Student: The target is a DUF2690 domain-containing protein from Microbacteriaceae.

Target sequence: MRSAAVDAAVAAALADAEAAAAAPGPRIAVENGMDPGLTECVDDSRTSAADSRVDNTLIEIRWSDACQAGWGRITRYDGLAMGNTVTIAIYPETAPDGPDRQEATEHDVQSAYTTLVVRPSSDTLLCAVGSFTVDGTRIDLGEPICT

Starting binder: VKLKDLERGIKKLRKFKKKNPSEAEYFQKVISFLRALKNGEDADEAFERFLASLSPNRRRRIKRAVNR

The two are predicted to dock like this:
């Protein structure tokens, strides 16, 4: 590594650490697996990532700055909720199949949301994946969305 | 990089650890990187070890910053 490259690496690491030191922490304490609707996290929630996929099925990550936590939401718009399911999962990018993964599968509904995941650190993205069924056939929404 | 700048950085990071315990693990990783450079370890090896210890998002962000 050339001297200029070493200088750049040190500067980048210090600048990133300064940004992390300035980042706000949670104002409200919650734990992985809580229902966001039963917490104050919904009071300041916003959609932090969203994508409309096959059949206009919407996948979202909902986020609360106060809680530093997110949850996934799936909404189908094909009018075929009855007799079918929707499935939504959210997880930290660092451990997709880890113990913090939250999933929800709901029957006969247009929309479902997961229990929440507290962001492990200020730098960890949360990712969501989803699927739905039509007459027993599972349709995946594809690649995760992350925020 | 100058030794004095590395020492100043390490001192700053120690203050960050005390003030922000939730990020203390990350600040320690940066300290370890700067300390490796201060001790004369190979810069490429120290930086790669540092990057390997990071979350994917942080790794990507630091790599982009280095290449600016």
């Amino acid at each position: 590594m050339r001297s200029a490259a070493v200088d750049a690496a040190v500067a980048a690491a210090l600048a990133d650490a300064e940004a992390a030191a300035a980042a706000p922490g949670p104002r409200i304490a919650v734990e992985n697996g809580m229902d966001p609707g039963l917490t104050e996290c919904v009071d300041d929630s916003r959609t932090s990532a969203a994508d409309s996929r096959v059949d206009n099925t919407l996948i979202e990550i909902r986020w609360s700055d106060a809680c530093q936590a997110g949850w996934g939401r799936i909404t189908r718009y094909d009018g075929l909720a009855m007799g079918n399911t929707v499935t939504i999962a959210i997880y930290p990018e660092t451990a997709p199949d880890g113990p913090d993964r939250q999933e929800a599968t709901e029957h006969d509904v247009q929309s479902a949301y997961t229990t929440l995941v507290v962001r492990p650190s200020s730098d960890t993205l949360l990712c969501a994946v989803g699927s739905f069924t039509v007459d027993g056939t599972r349709i995946d929404l594809g690649e995760p969305i992350c925020t | 990089v100058k030794l004095k700048d590395l020492e100043r950085g390490i001192k700053k990071l120690r203050k960050f650890k005390k003030k922000n315990p939730s990020e203390a693990e990350y600040f320690q990783k940066v300290i370890s990187f700067l300390r490796a450079l201060k001790n004369g370890e190979d810069a490429d090896e120290a930086f790669e070890r540092f990057l390997a210890s990071l979350s994917p998002n942080r790794r990507r962000r630091i790599k982009r910053a280095v290449n600016r």

Tutor: Every structure and binding effect here is computed, not measured.

Student: The first step is F16L/R58H, in binder helices 1 and 4. What happens?

Tutor: It gives a poorer predicted binder than the start, which remains the incumbent, the design to beat. Leucine keeps target E18 and A21 but loses A17. Histidine gives up arginine's salt bridges to target D16 and D123 and finds no lasting partner. Either mutation could be responsible.

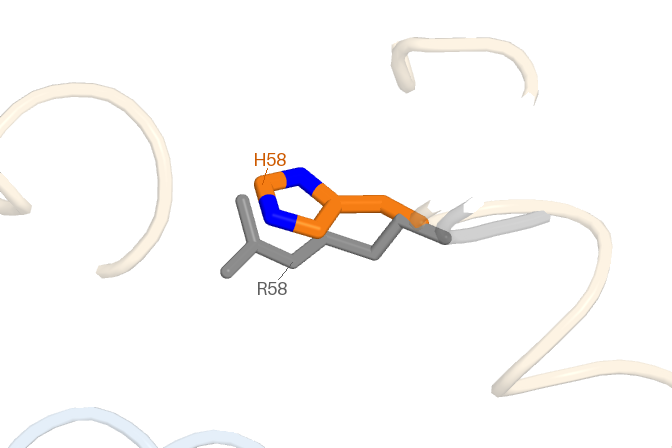
R58H, with the old binder overlaid on the new pose: old side chain gray, new orange, and target residues blue, though none is near enough to draw here. Each close-up shows one of several predicted models, with close polar atoms joined by dashes; the description keeps to bonds found in a majority of the models.

Student: What about R58H/R61M, both in helix 4?

Tutor: That is predicted to be neutral, so the incumbent stays. Both arginines lose their salt bridges to target D16 and D123. However, H58 now hydrogen-bonds to target D16 and S122, and binder K29 pairs with target D123, which may compensate.

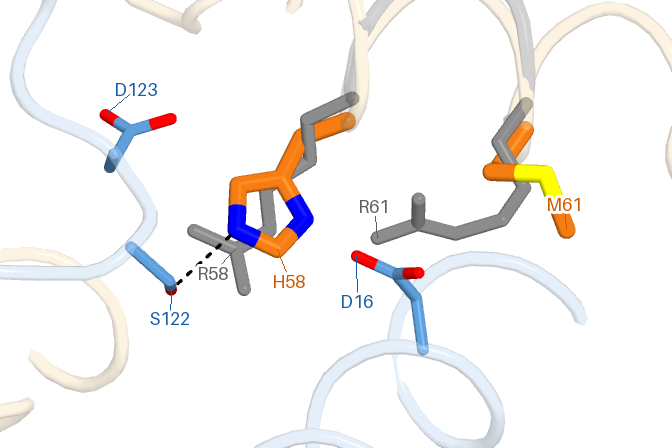
R58H/R61M with target D16, S122 and D123, the old binder overlaid on the new pose.

Student: And R60Y, in the same helix?

Tutor: By the model, it is about as likely to bind, and is not kept. The salt bridge to target E93 disappears, and binder N57 lets go of target D123 and L125, so these contacts seem dispensable here.

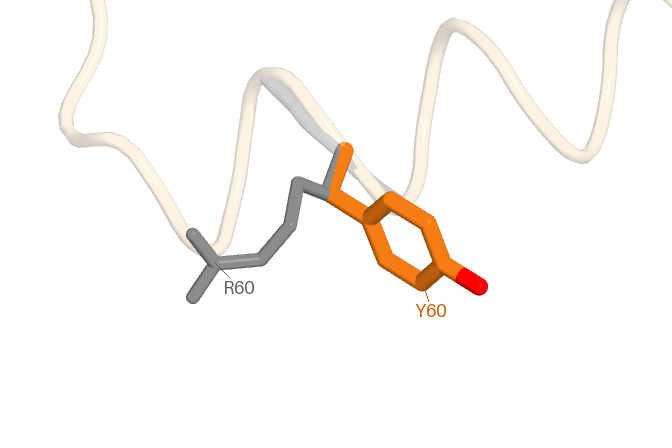
R60Y, the old binder overlaid on the new pose, with no target residue close enough to show.

Student: How does F50V/R58N, in helices 3 and 4, fare?

Tutor: It is a far poorer predicted binder and is dropped. The model cannot place it reliably, so the new contacts are unknown. Valine may fall short of target A13, where phenylalanine rests, while asparagine lacks the charge for arginine's salt bridges.

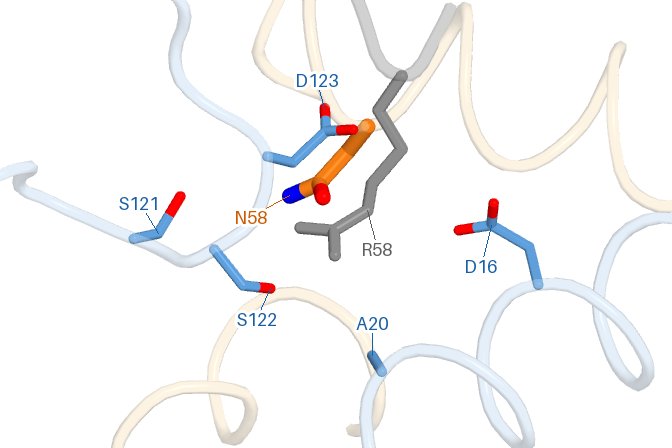
R58N overlaid on the earlier pose, with target D16, S122 and D123.

Student: What does F16M/F50W do?

Tutor: The pair is predicted to be neutral, leaving the incumbent in place. Methionine holds target A17 and E18 but not A21, and tryptophan still meets target A13. Other large hydrophobic side chains apparently serve at both positions.

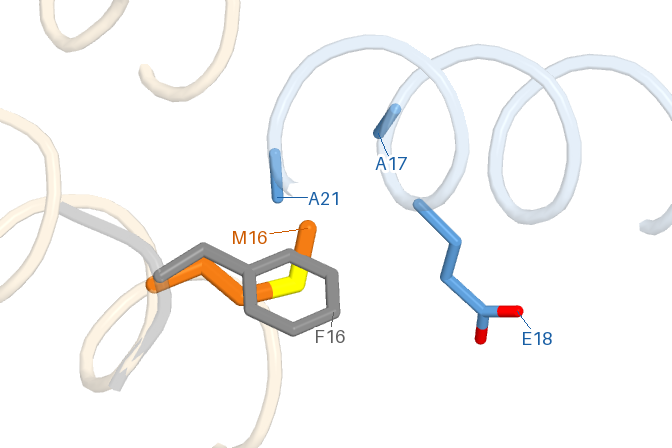
F16M beside target A17, E18 and A21.

Student: And G9R/R58I, in helices 1 and 4?

Tutor: This variant is less likely to bind, by the model, and is set aside. R9 lies against target L14, which glycine only grazes. Isoleucine touches target D123 and makes a backbone hydrogen bond to it, but both salt bridges go, as do some packing contacts elsewhere. The two mutations' effects cannot be separated.

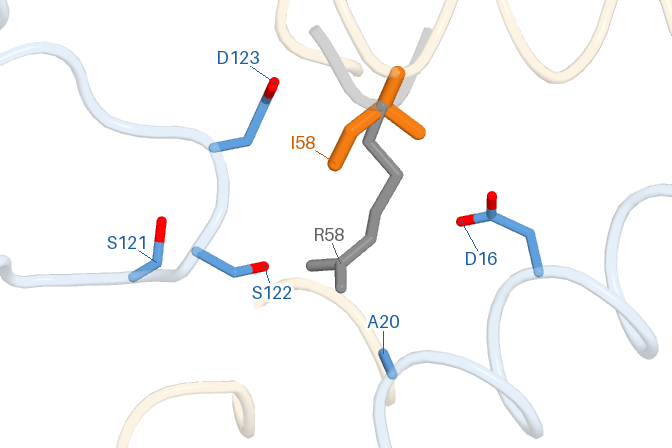
R58I with target D16, S122 and D123.

Student: What about R58F alone?

Tutor: It is predicted to be deleterious, so arginine stays. The ring leans on target D123 without replacing the salt bridges, and binder N57 loses its hydrogen bond to that residue's backbone. A nonpolar side chain probably suits these two aspartates poorly.

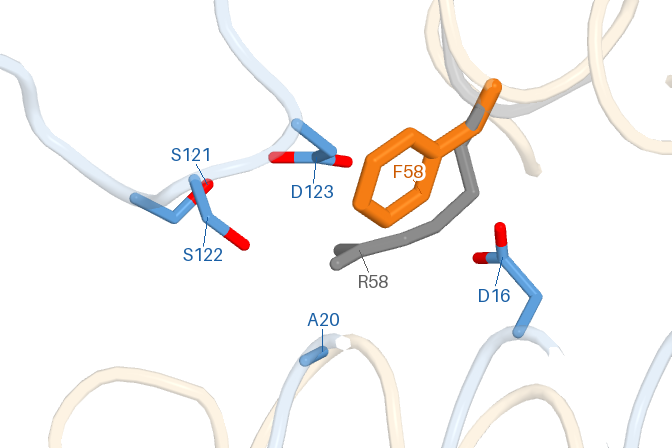
R58F with target D16, S122 and D123.

Student: How about Y26F/R58Q, in helices 2 and 4?

Tutor: That makes a better predicted binder and becomes the incumbent. Lacking the hydroxyl, F26 loses a hydrogen bond to target D16, along with contact to A20, but still lies against D16 and A17. Glutamine trades arginine's salt bridges for its own hydrogen bond to D16, and binder I62 shifts from target D16 to A13. A neutral polar partner may be enough for that aspartate, though neither mutation can take the credit alone.

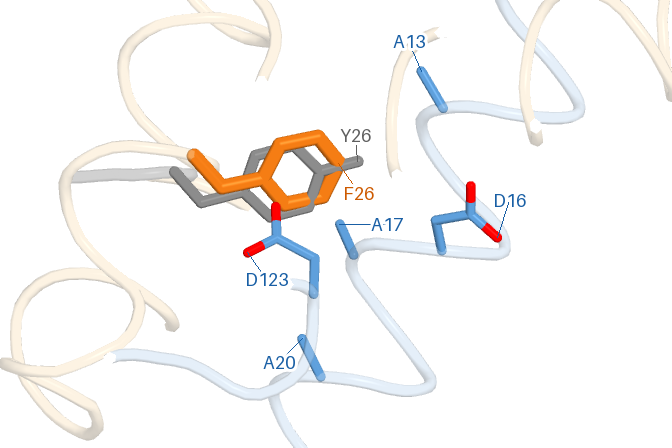
Y26F with target A13, D16, A17 and A20.

Student: What happens with G9P, in helix 1?

Tutor: It is predicted to be beneficial and joins Y26F/R58Q in the incumbent. Proline settles against target L14, while binder L13 loses that contact and binder V1 loses a backbone hydrogen bond to target D7. Arginine here also reaches L14, so contact alone may not explain the gain; proline's rigidity could contribute.

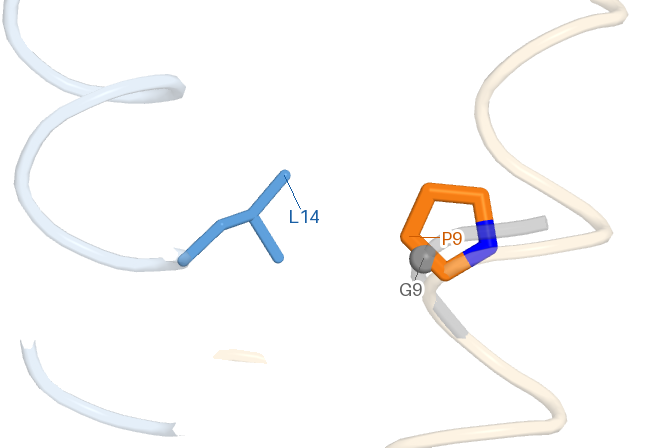
G9P beside target L14.

Student: And L37W, in helix 2?

Tutor: By the model, it is far less likely to bind than the incumbent, which stands. Leucine sits against target V6, whereas the variant has no dependable pose. Tryptophan may be too bulky for that space.

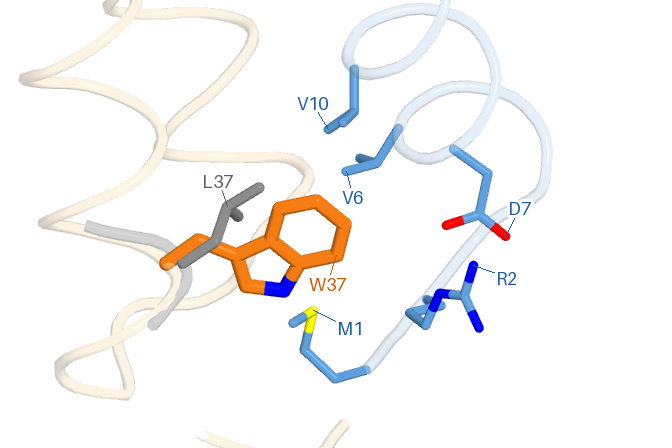
L37W overlaid on the earlier pose, with target V6, D7 and V10.

Student: What does E23G do in that helix?

Tutor: It is predicted to be strongly deleterious and is discarded. Glutamate touches target A20, S121 and S122, hydrogen-bonding to both the side chain and backbone of S122. With glycine, the binder's placement is uncertain. Losing that anchor, loosening the helix, or both could explain it.

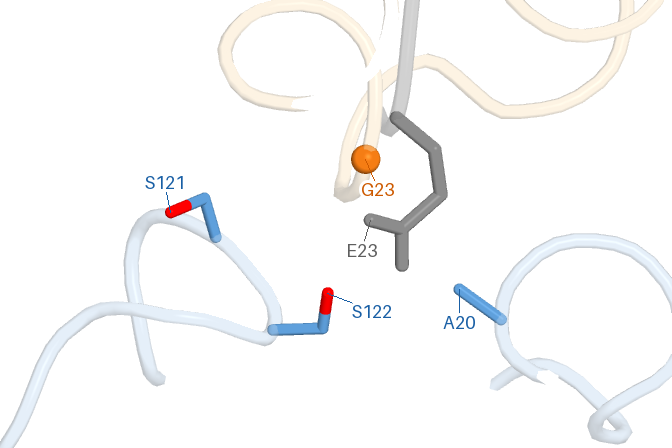
E23G with target A20, S121 and S122.

Student: What about F16L by itself?

Tutor: It is predicted to be neutral and is not adopted. Leucine keeps only target A21, losing A17 and E18 at no evident cost. That hints at R58H as the liability in the first step, although the background differs.

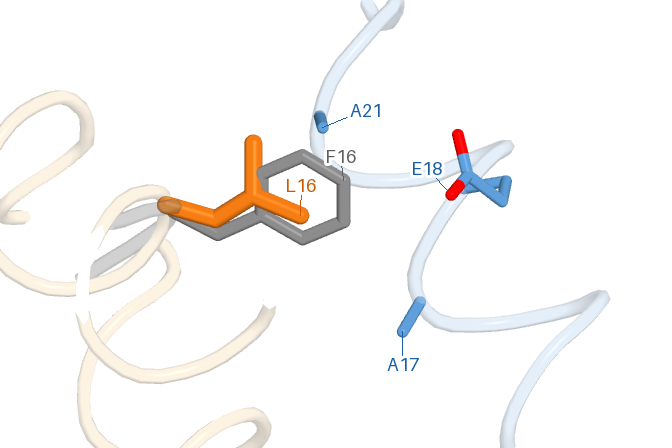
F16L beside target A17, E18 and A21.

Student: How does R61E fare?

Tutor: The result is a far poorer predicted binder, so R61 stays. Arginine forms a salt bridge with target D16 in the incumbent. No trustworthy pose emerges for glutamate, but repulsion from that aspartate is plausible, especially as uncharged methionine is tolerated in the earlier pairing with R58H.

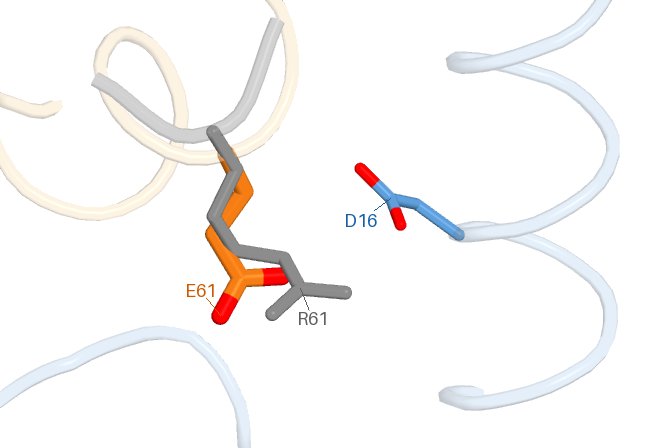
R61E overlaid on the earlier pose, with target D16.

Student: And L37Q/V66S, in helices 2 and 4?

Tutor: That design is much less likely to bind, by the model, and is rejected. L37 covers target V6, and V66 covers target A5, A8 and A9. The variant cannot be positioned with confidence. Polar side chains probably match this hydrophobic stretch badly, though either mutation might dominate.

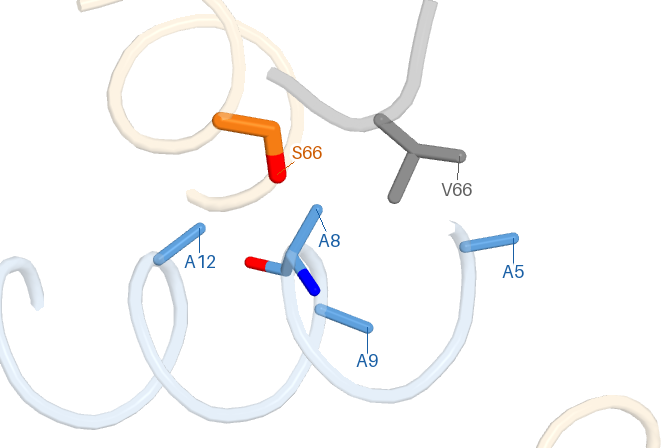
V66S overlaid on the earlier pose, with target A5, A8, A9 and A12.

Student: What about R60K/R61K?

Tutor: The pair is predicted to be deleterious, and both arginines stay. K60 loses the salt bridge to target E93, and K61 pairs with target D123 instead of D16. Charge is preserved, so arginine's reach or hydrogen-bonding geometry may matter. Yet earlier steps lose these bridges without penalty, so the contacts do not fully explain it.

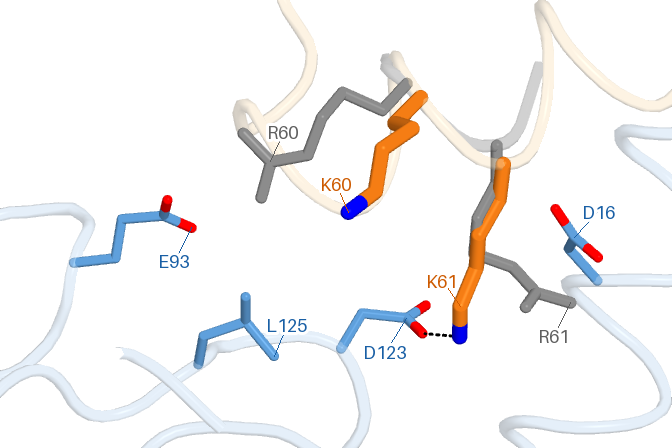
R60K/R61K with target D16, E93, D123 and L125.

Student: And F16P?

Tutor: It yields a much poorer predicted binder, and the incumbent holds. Phenylalanine spans target A17, E18 and A21; the proline variant has no reliable pose. Since leucine sheds some of those contacts harmlessly, disruption of this part of helix 1 is the likelier cause.

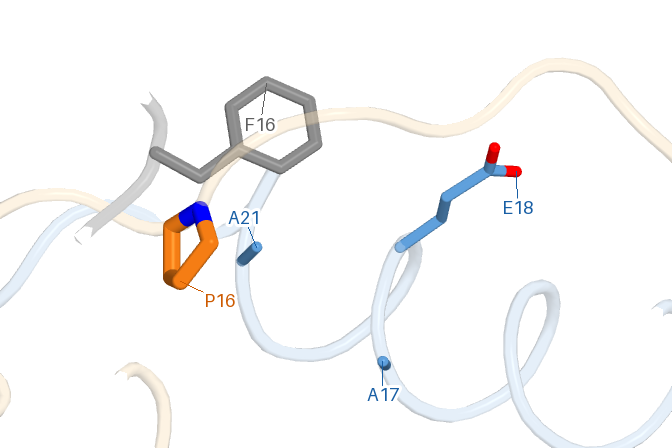
F16P beside target A17, E18 and A21.

Student: Which design comes out best overall?

Tutor: The one carrying G9P/Y26F/R58Q, a far better predicted binder than the start, with a confidently modelled interface.

Its sequence: VKLKDLERPIKKLRKFKKKNPSEAEFFQKVISFLRALKNGEDADEAFERFLASLSPNQRRRIKRAVNR

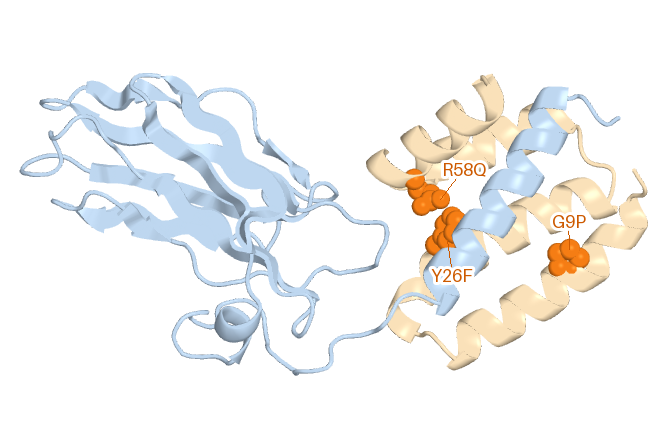
The final complex, target pale blue and binder pale orange, with side chains that differ from the start as orange spheres.

Student: So what does this target want from a binder?

Tutor: The predictions favor hydrophobic cover along its alanine-rich helix. Binder L37 and V66 meet the stretch from target A5 to A9, P9 meets target L14, and F26 meets target D16 and A17. Binder F27, V30, F33, L34, F47 and I62 add to that surface but are untested. Binder position 16 accepts phenylalanine, leucine or methionine, and position 50 either phenylalanine or tryptophan.

Around target D16, S122 and D123, the predictions favor polar partners: glutamate at binder position 23, arginine at 61, and glutamine at 58 when paired with F26. They disfavor glycine at 23, phenylalanine at 58, negative charge at 61, tryptophan at 37, lysines at both 60 and 61, and polar residues at both 37 and 66. Proline depends on its place in helix 1: favored at 9, it is one to avoid at 16.